# Nanobody design against an AlpA family transcriptional regulator

Target, from the Burkholderia cepacia complex: MKMLSSAQVRAKLGGVSKTCLYDYVKRRGFPGPVKLFETRSVWIESEVDAWLEARIAEHRAATAAGEVPFSVKRSQRALAAQHAEA

Starting nanobody (both chains are numbered sequentially): QVQLVESGGGLVQAGDSLRLSCAASGRTLSINAMAWFRQAPGKEREFVAAINRFGSQTYYADSVRGRFTISKDNAKNTVNLRMNSLKSEDTAIYYCAARLLSTYGDPDDENEYAYWGQGTQVTVSS

Backbone model:
């Protein structure tokens, strides 16, 4: 099991702010951190990857069904990191 | 394409504990959070508790904080609500709800939940 720091998670999401990361936790179902110490939060990499894979799968399912992929914009911005700014 | 089935409701005395369960089936990988809402007769449906798909974040209404505990069995796609120190004011139909990865919103906003169970009655007598 691999743990990610906040900085590593944010980099994996394309350089989002810490505020944006915690917004994803609250409003997008992104996995919450595990506290190692009072001030040290880490993320489980497999959970982060599972969340990303689920959003990719949802996008692919919507595209195959001909649906409007409005949720894809936000997910793909997080995955690609090119548009993921707070 | 997600089905939610609640269980565990019933008649109990004030001060008792009760455990509700909600089993999710179907396209469960698309769920990003599950929640409990409740509706008492003549009142609007209100938020009770929510939990994300990983079980790592929980949210509670102020009226139940410290008395109710939401938990998730990830292996079974089952969410539980353990209700302790029940009061007559907790009498309501309790609904399980699920929100999808496509949504963006606060965990207590009922409009963000796409799938709903049929509800289970909880009655607390004094």
């Amino acid at each position: 099991m691999k743990m990610l720091s906040s900085a590593q998670v944010r980099a994996k999401l394309g350089g989002v702010s810490k505020t944006c990361l915690y917004d994803y936790v609250k409003r997008r179902g992104f996995p919450g951190p595990v506290k190692l110490f009072e001030t040290r939060s880490v993320w489980i990499e497999s959970e982060v990857d599972a969340w990303l894979e689920a959003r990719i799968a949802e996008h692919r399912a919507a595209t195959a069904a001909g649906e409007v992929p409005f949720s894809v914009k936000r997910s793909q911005r997080a995955l690609a990191a090119q548009h993921a700014e707070a | 394409q997600v089905q939610l089935v609640e269980s565990g409701g019933g008649l109990v005395q004030a001060g008792d504990s009760l455990r509700l369960s909600c089993a999710a089936s179907g396209r469960t990988l698309s769920i990003n959070a599950m929640a409990w809402f409740r509706q008492a007769p003549g009142k609007e449906r209100e938020f009770v508790a929510a939990i994300n798909r990983f079980g790592s974040q929980t949210y509670y209404a102020d009226s139940v904080r410290g008395r109710f505990t939401i938990s998730k069995d990830n292996a079974k796609n089952t969410v539980n609500l353990r209700m302790n120190s029940l009061k007559s004011e907790d009498t309501a139909i309790y609904y399980c709800a699920a929100r999808l990865l496509s949504t963006y919103g606060d965990p207590d906003d009922e409009n963000e939940y796409a799938y709903w169970g049929q509800g289970t009655q909880v009655t607390v007598s004094s």

All structures here are computed, and every statement about binding rests on a prediction of the interface, not on a measurement.

## 1. Thr103Val

Thr103 lies in CDR3 of the starting nanobody, the first reference, which has no reliable pose from which to read contacts. With valine, predicted binding is about the same. The pose remains uncertain and the change is not kept.

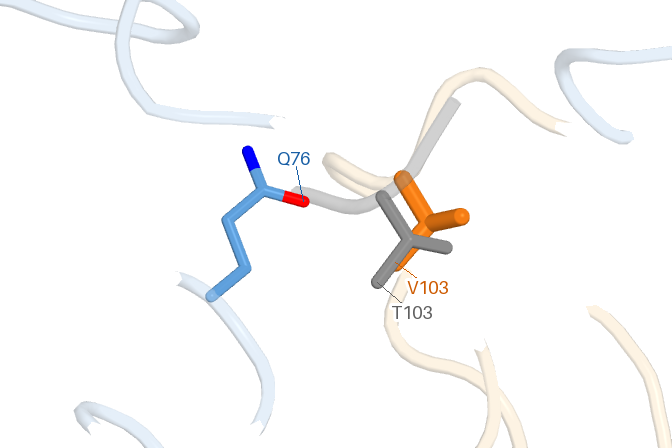
Thr103Val with target Gln76, the two designs overlaid, showing the old side chain in gray, the new one in orange and the target in blue. The close-ups each come from a single predicted structure, whose polar contacts are dashed; a bond that most other predictions lack is treated as absent in the text.

## 2. Arg99Leu

This change removes a positive charge from CDR3, at a position with no known partners. The design is expected to be a weaker binder. It also lacks a dependable pose, so the cause is unclear.

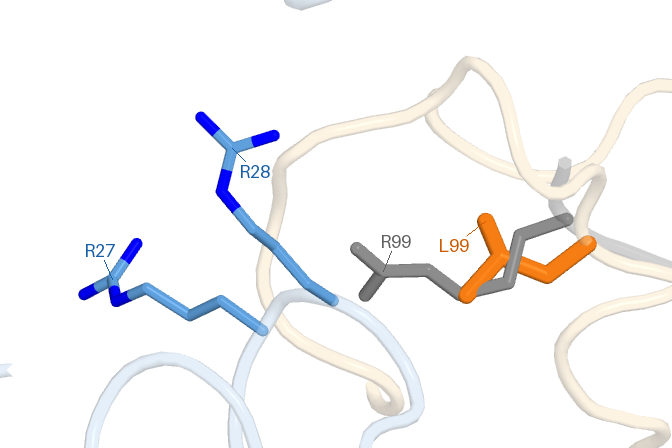
Arg99Leu with target Arg27 and Arg28.

## 3. Asn52His/Thr103Val

Histidine replaces Asn52 in CDR2, alongside valine in CDR3; neither old residue has established contacts. A weaker binder is expected, and no trustworthy pose emerges to explain why.

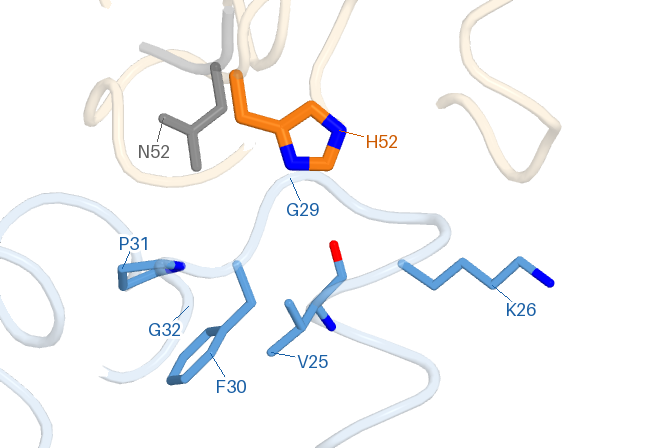
Asn52His with target Val25, Lys26 and Gly29 to Gly32.

## 4. Leu101Ala

Leu101 in CDR3, whose contacts are likewise unknown, is trimmed to alanine. Expected binding is essentially unchanged. With neither design placed reliably, this says little about the leucine, which stays.

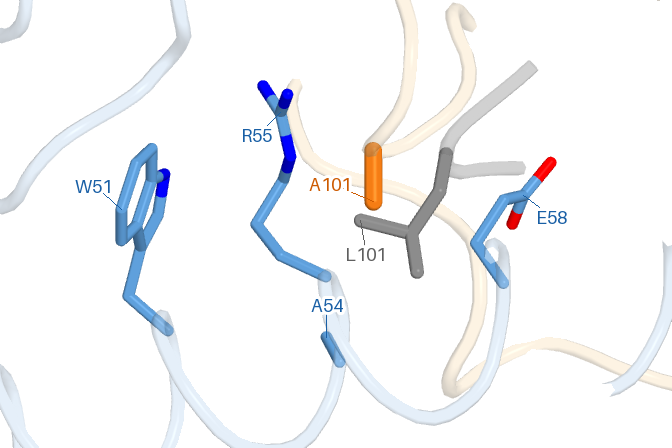
Leu101Ala with target Trp51, Ala54, Arg55 and Glu58.

## 5. Pro107Leu

Pro107 constrains the CDR3 backbone but has no assignable partner. The leucine version is expected to bind more weakly. Its position on the target is unresolved, so a looser loop is only a possible explanation.

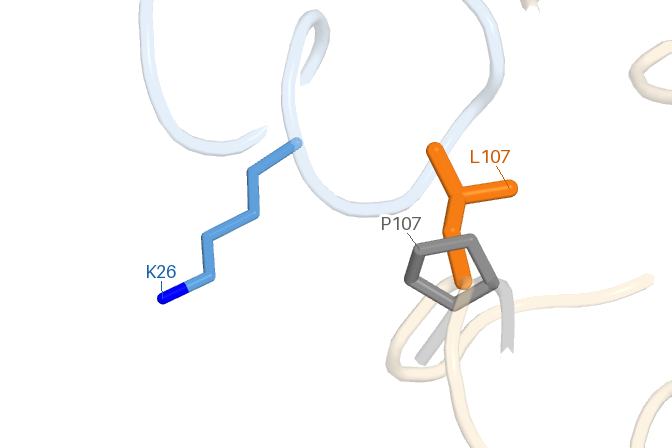
Pro107Leu with target Lys26.

## 6. Asn32Ser/Gln57Asn/Glu112Tyr

One residue changes in each CDR, in order, none with known contacts. This design is expected to be a stronger binder and becomes the reference.

A credible pose now appears. Asn57 hydrogen bonds to the backbone of target Gly32, Ser32 grazes target Arg28 and Gly29, and Tyr112 makes no lasting contact. The shorter amide may suit the exposed target backbone, but no single change can be credited.

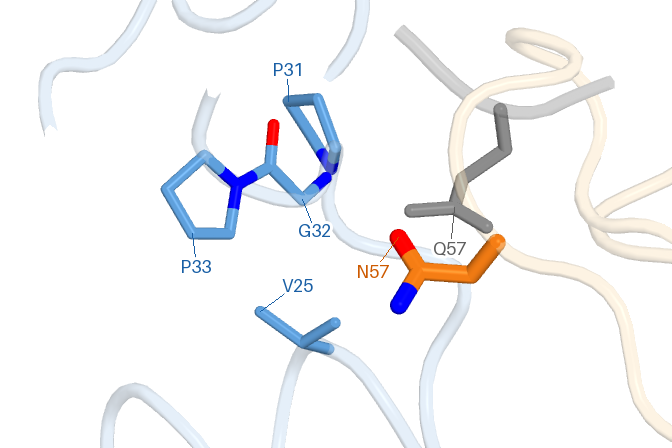
Gln57Asn with target Val25, Pro31, Gly32 and Pro33.

## 7. Arg99Ser/Leu101Asp/Ser102Phe

In the reference CDR3, Arg99 brushes target Lys26 to Gly29, Leu101 packs against target Trp51, Ala54 and Arg55, and Ser102 has no consistent partner. The variant is expected to be a much weaker binder and has no reliable pose. Putting a carboxylate on a largely nonpolar patch is a plausible cost, though the other changes may contribute.

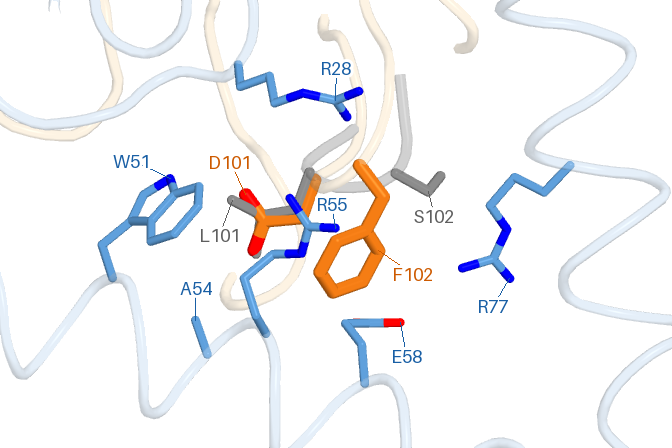
Leu101Asp and Ser102Phe with target Trp51, Ala54, Arg55 and Glu58, the two designs overlaid.

## 8. Asn52Gln/Arg53Glu/Leu101Gly

In CDR2, Asn52 hydrogen bonds to the backbone of target Phe30, and Arg53 lightly touches target Gly29 and Ala54. Leu101 rests on the Trp51 patch of the target. Together the changes are expected to weaken binding, and the pose becomes uncertain. Glycine cannot supply the leucine's packing, but that loss cannot be separated from the CDR2 changes.

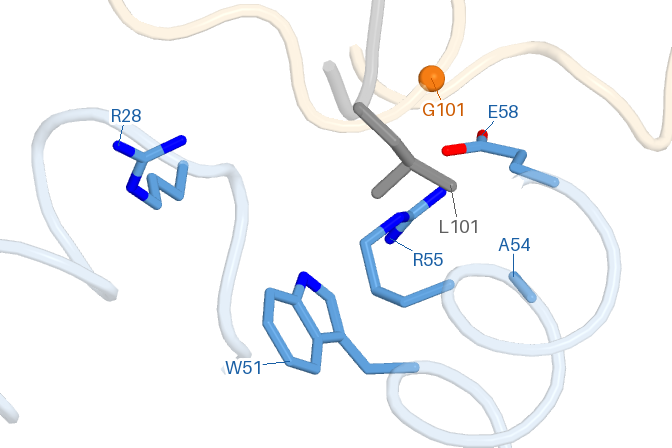
Leu101Gly with target Arg28, Trp51, Ala54, Arg55 and Glu58.

## 9. Leu100Met/Thr103Val

Both positions are peripheral in CDR3: Leu100 has no steady contact, and Thr103 skims target Arg27 and Arg28. A stronger binder is expected, making this the new reference.

Met100 also stays clear of steady contact, Val103 just reaches target Arg27, and binder Asn57 loses its hydrogen bond to target Gly32. These contacts do not explain the gain.

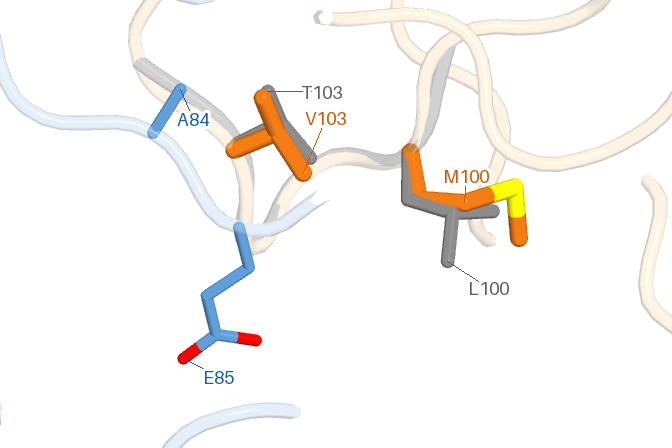
Leu100Met and Thr103Val with target Ala84 and Glu85, the two designs overlaid.

## 10. Tyr104Asp

Tyr104 in CDR3 hydrogen bonds to target Asp23 and packs against Asp23, Arg27 and Arg28. With aspartate, the design is expected to be a weaker binder.

The pose shifts. Asp104 forms salt bridges with target Arg28 and Arg55 and packs on Arg28 and Val72, while binder Arg99 loses packing against target Arg27. The new charge pairs apparently do not make up for the ring and its hydroxyl.

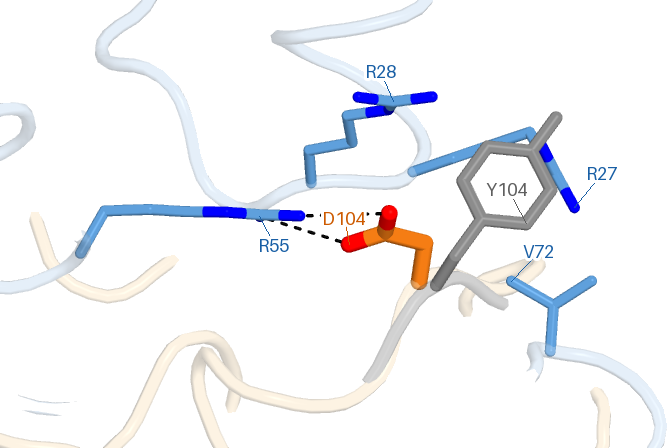
Tyr104Asp with target Arg27, Arg28, Arg55 and Val72, the two designs overlaid.

## 11. Ser32Tyr

Ser32 in CDR1 makes glancing contact with target Arg28 and Gly29. Tyrosine is expected to give a much weaker binder, with no dependable pose. There may be too little room for a ring beside this target loop.

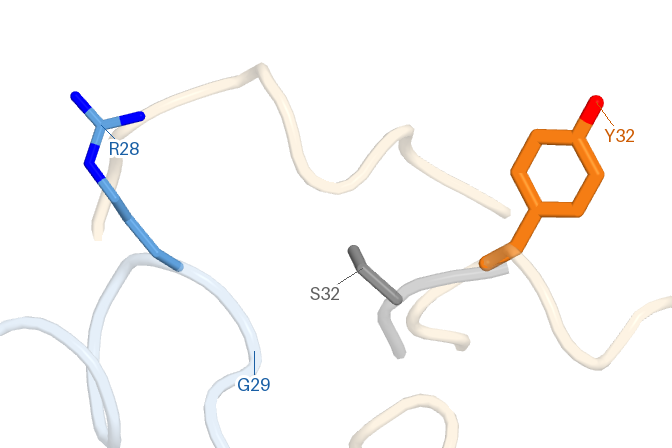
Ser32Tyr with target Arg28 and Gly29.

## 12. Tyr104Phe

This change keeps the ring that lies against target Asp23, Arg27 and Arg28 but removes the hydroxyl. Expected binding is far weaker, and the nanobody can no longer be placed with confidence. Since phenylalanine cannot donate the hydrogen bond to Asp23, that bond likely helps anchor CDR3.

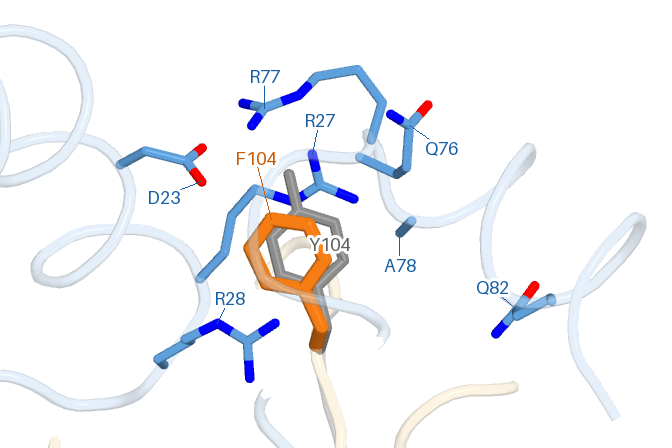
Tyr104Phe with target Asp23, Arg27 and Arg28.

## 13. Asn52His

Histidine is now tried alone in place of Asn52, which hydrogen bonds to the backbone of target Phe30. The design is expected to be a much stronger binder and takes over as the reference.

His52 hydrogen bonds to the backbones of target Val25 and Phe30 and packs on Val25 and Gly29. As the pose shifts, binder Phe54 trades target Phe30 and Glu47 for Ala50 and Ala54. The bond to target Gly32 is lost by binder Ser56 and regained by Asn57.

The imidazole probably suits this site by combining polar nitrogens with a flat packing surface. The same change accompanied a predicted loss in design 3, so its value seems to depend on the surrounding sequence.

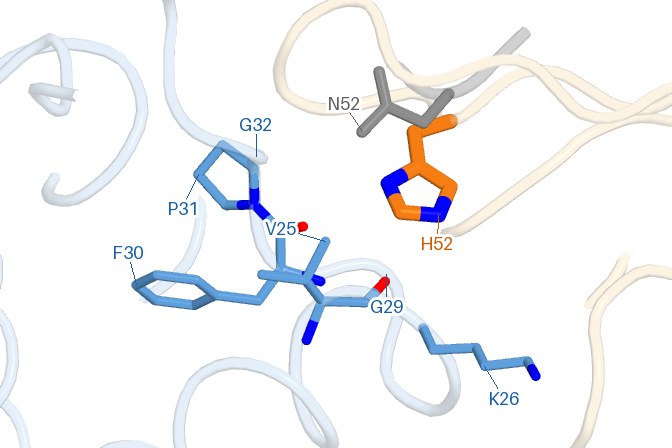
Asn52His with target Val25, Lys26 and Gly29 to Gly32.

## 14. Arg99Asn/Ser102Arg/Gly105Ala

In CDR3, Arg99 brushes target Lys26 to Gly29, Ser102 now packs against target Phe70, and Gly105 makes a backbone-to-backbone hydrogen bond with target Arg27. A much weaker binder is expected.

The pose moves, leaving Asn99 without a steady partner, though Ala105 keeps the backbone bond. Arg102 packs on target Glu58 and forms a salt bridge with it, while binder Arg27 and Ser30 in CDR1 lose their bonds to that glutamate. Binder Leu101 also loses its backbone bond to target Arg55. Arg102 may be competing with CDR1, although its effect is not isolated.

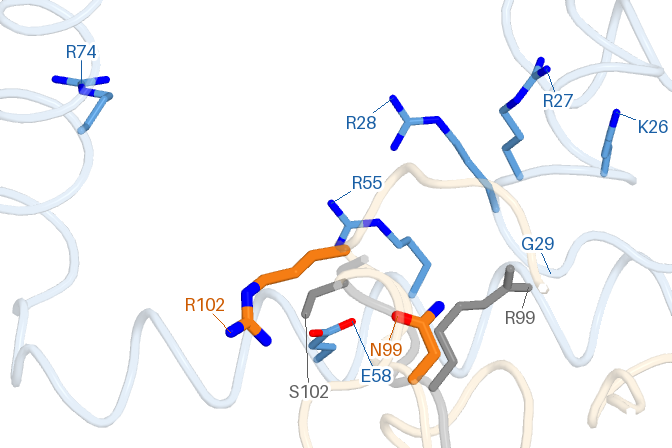
Arg99Asn and Ser102Arg with target Lys26 to Gly29, Arg55 and Glu58.

## 15. Tyr104Met/Asp106Glu/Asn111Tyr

Of these CDR3 residues, Tyr104 bonds to target Asp23 and packs on Arg27 and Arg28, Asp106 forms a salt bridge with target Arg27, and Asn111 has no regular partner. The combination is expected to bind much more weakly.

Met104 retains the arginine packing but loses Asp23. Glu106 pairs with target Lys26 and Arg27, Tyr111 packs on target Leu79, and binder Ser102 leaves target Phe70. The missing Asp23 bond is a likely contributor, consistent with both earlier replacements of Tyr104.

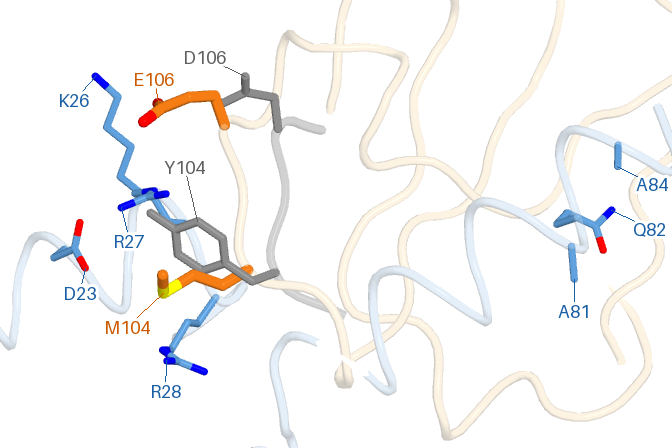
Tyr104Met and Asp106Glu with target Asp23, Lys26, Arg27 and Arg28.

## 16. Arg99Lys

Arg99 in CDR3 has only slight contact with target Lys26 to Gly29. With lysine, the design is expected to be a stronger binder, and it becomes the reference. Lys99 hydrogen bonds to the backbone of target Arg27, suggesting that its compact amine reaches the carbonyl more easily than a broad guanidinium group does.

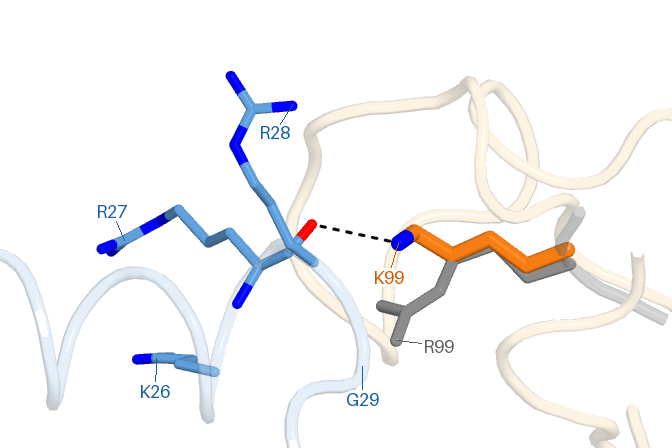
Arg99Lys with target Lys26, Arg27, Arg28 and Gly29.

## 17. Gly105Tyr

Gly105 in CDR3 hydrogen bonds to target Arg27, backbone to backbone. The tyrosine variant is expected to be a far weaker binder and lacks a reliable pose. Alanine preserved the bond in design 14, so the likely problem is the bulk of a ring where the chains approach closely.

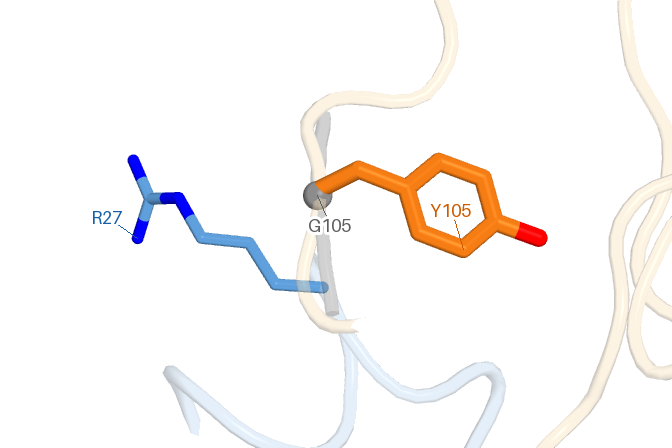
Gly105Tyr with target Arg27, the two designs overlaid.

## 18. Ser30Gly/Leu101Gln/Tyr115Leu

Ser30 in CDR1 hydrogen bonds to target Glu58. In CDR3, Leu101 packs on target Trp51, Ala54 and Arg55 and bonds to Arg55 through its own backbone, while Tyr115 has no steady contact. Much weaker binding is expected.

Gly30 only grazes Glu58, and Leu115 still has no partner. Gln101 packs on Trp51 and Arg55 and hydrogen bonds to their backbones, but loses Ala54. Binder Leu29 and Asn111 gain packing on target Ala57 and His83 respectively, while Ser102 loses target Phe70. The missing serine hydroxyl and a polar group on the nonpolar patch may both matter.

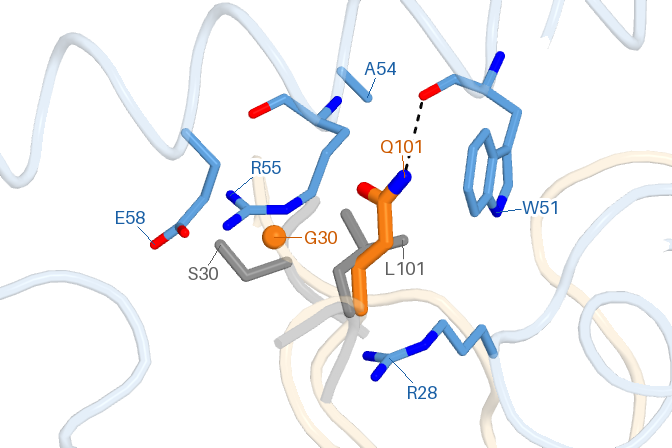
Ser30Gly and Leu101Gln with target Trp51, Ala54, Arg55 and Glu58.

## 19. Ser30Arg/Phe54Ser/Asn57Arg

Ser30 bonds to target Glu58. In CDR2, Phe54 packs against target Pro31, Ala50, Trp51 and Ala54, and Asn57 bonds to the backbone of target Gly32. This design is expected to be a much weaker binder, and its pose is uncertain. Losing the ring and lengthening two short hydrogen-bonding residues could each be costly.

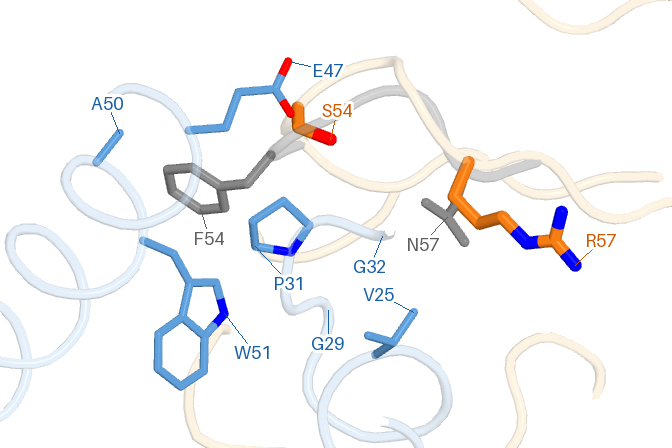
Phe54Ser and Asn57Arg with target Pro31, Gly32, Ala50 and Trp51, the two designs overlaid.

## The best design and what the target favors

Design 16 is the best overall, with a confidently modelled interface, and is expected to be a much stronger binder than the start. It carries Asn32Ser/Asn52His/Gln57Asn/Arg99Lys/Leu100Met/Thr103Val/Glu112Tyr.

Final sequence: QVQLVESGGGLVQAGDSLRLSCAASGRTLSISAMAWFRQAPGKEREFVAAIHRFGSNTYYADSVRGRFTISKDNAKNTVNLRMNSLKSEDTAIYYCAAKMLSVYGDPDDENYYAYWGQGTQVTVSS

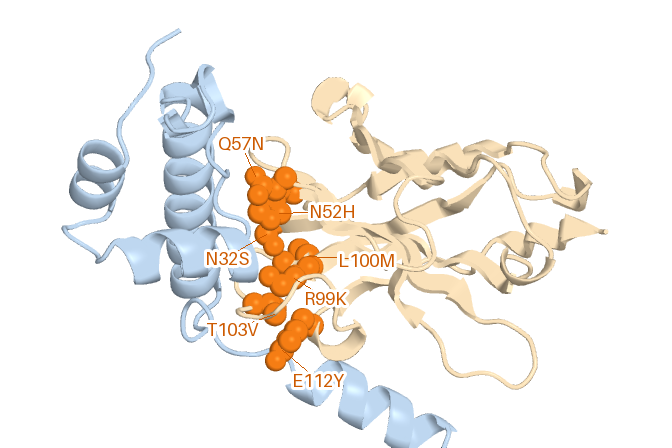
The final complex, with the target in pale blue, the nanobody in pale orange and side chains that differ from the start as orange spheres.

The predictions favor hydrogen bonds to the target backbone between Val25 and Gly32, supplied by binder His52, Asn57, Lys99 and the backbone of Gly105. They also favor tyrosine at binder position 104, with its hydroxyl on target Asp23 and its ring against Arg27 and Arg28. Nearby, binder Asp106 pairs with target Arg27, and Pro107 packs on target Lys26.

Around target Trp51 and Ala54, the predictions favor nonpolar side chains such as binder Phe54 and Leu101, though this evidence comes from combined changes. Binder Arg27 and Ser30 hold target Glu58, and Ser102 rests on target Phe70.

The predictions argue against bulky rings at binder positions 32 and 105, against removing the Tyr104 hydroxyl, and against adding salt bridges at the expense of existing hydrogen bonds and packing.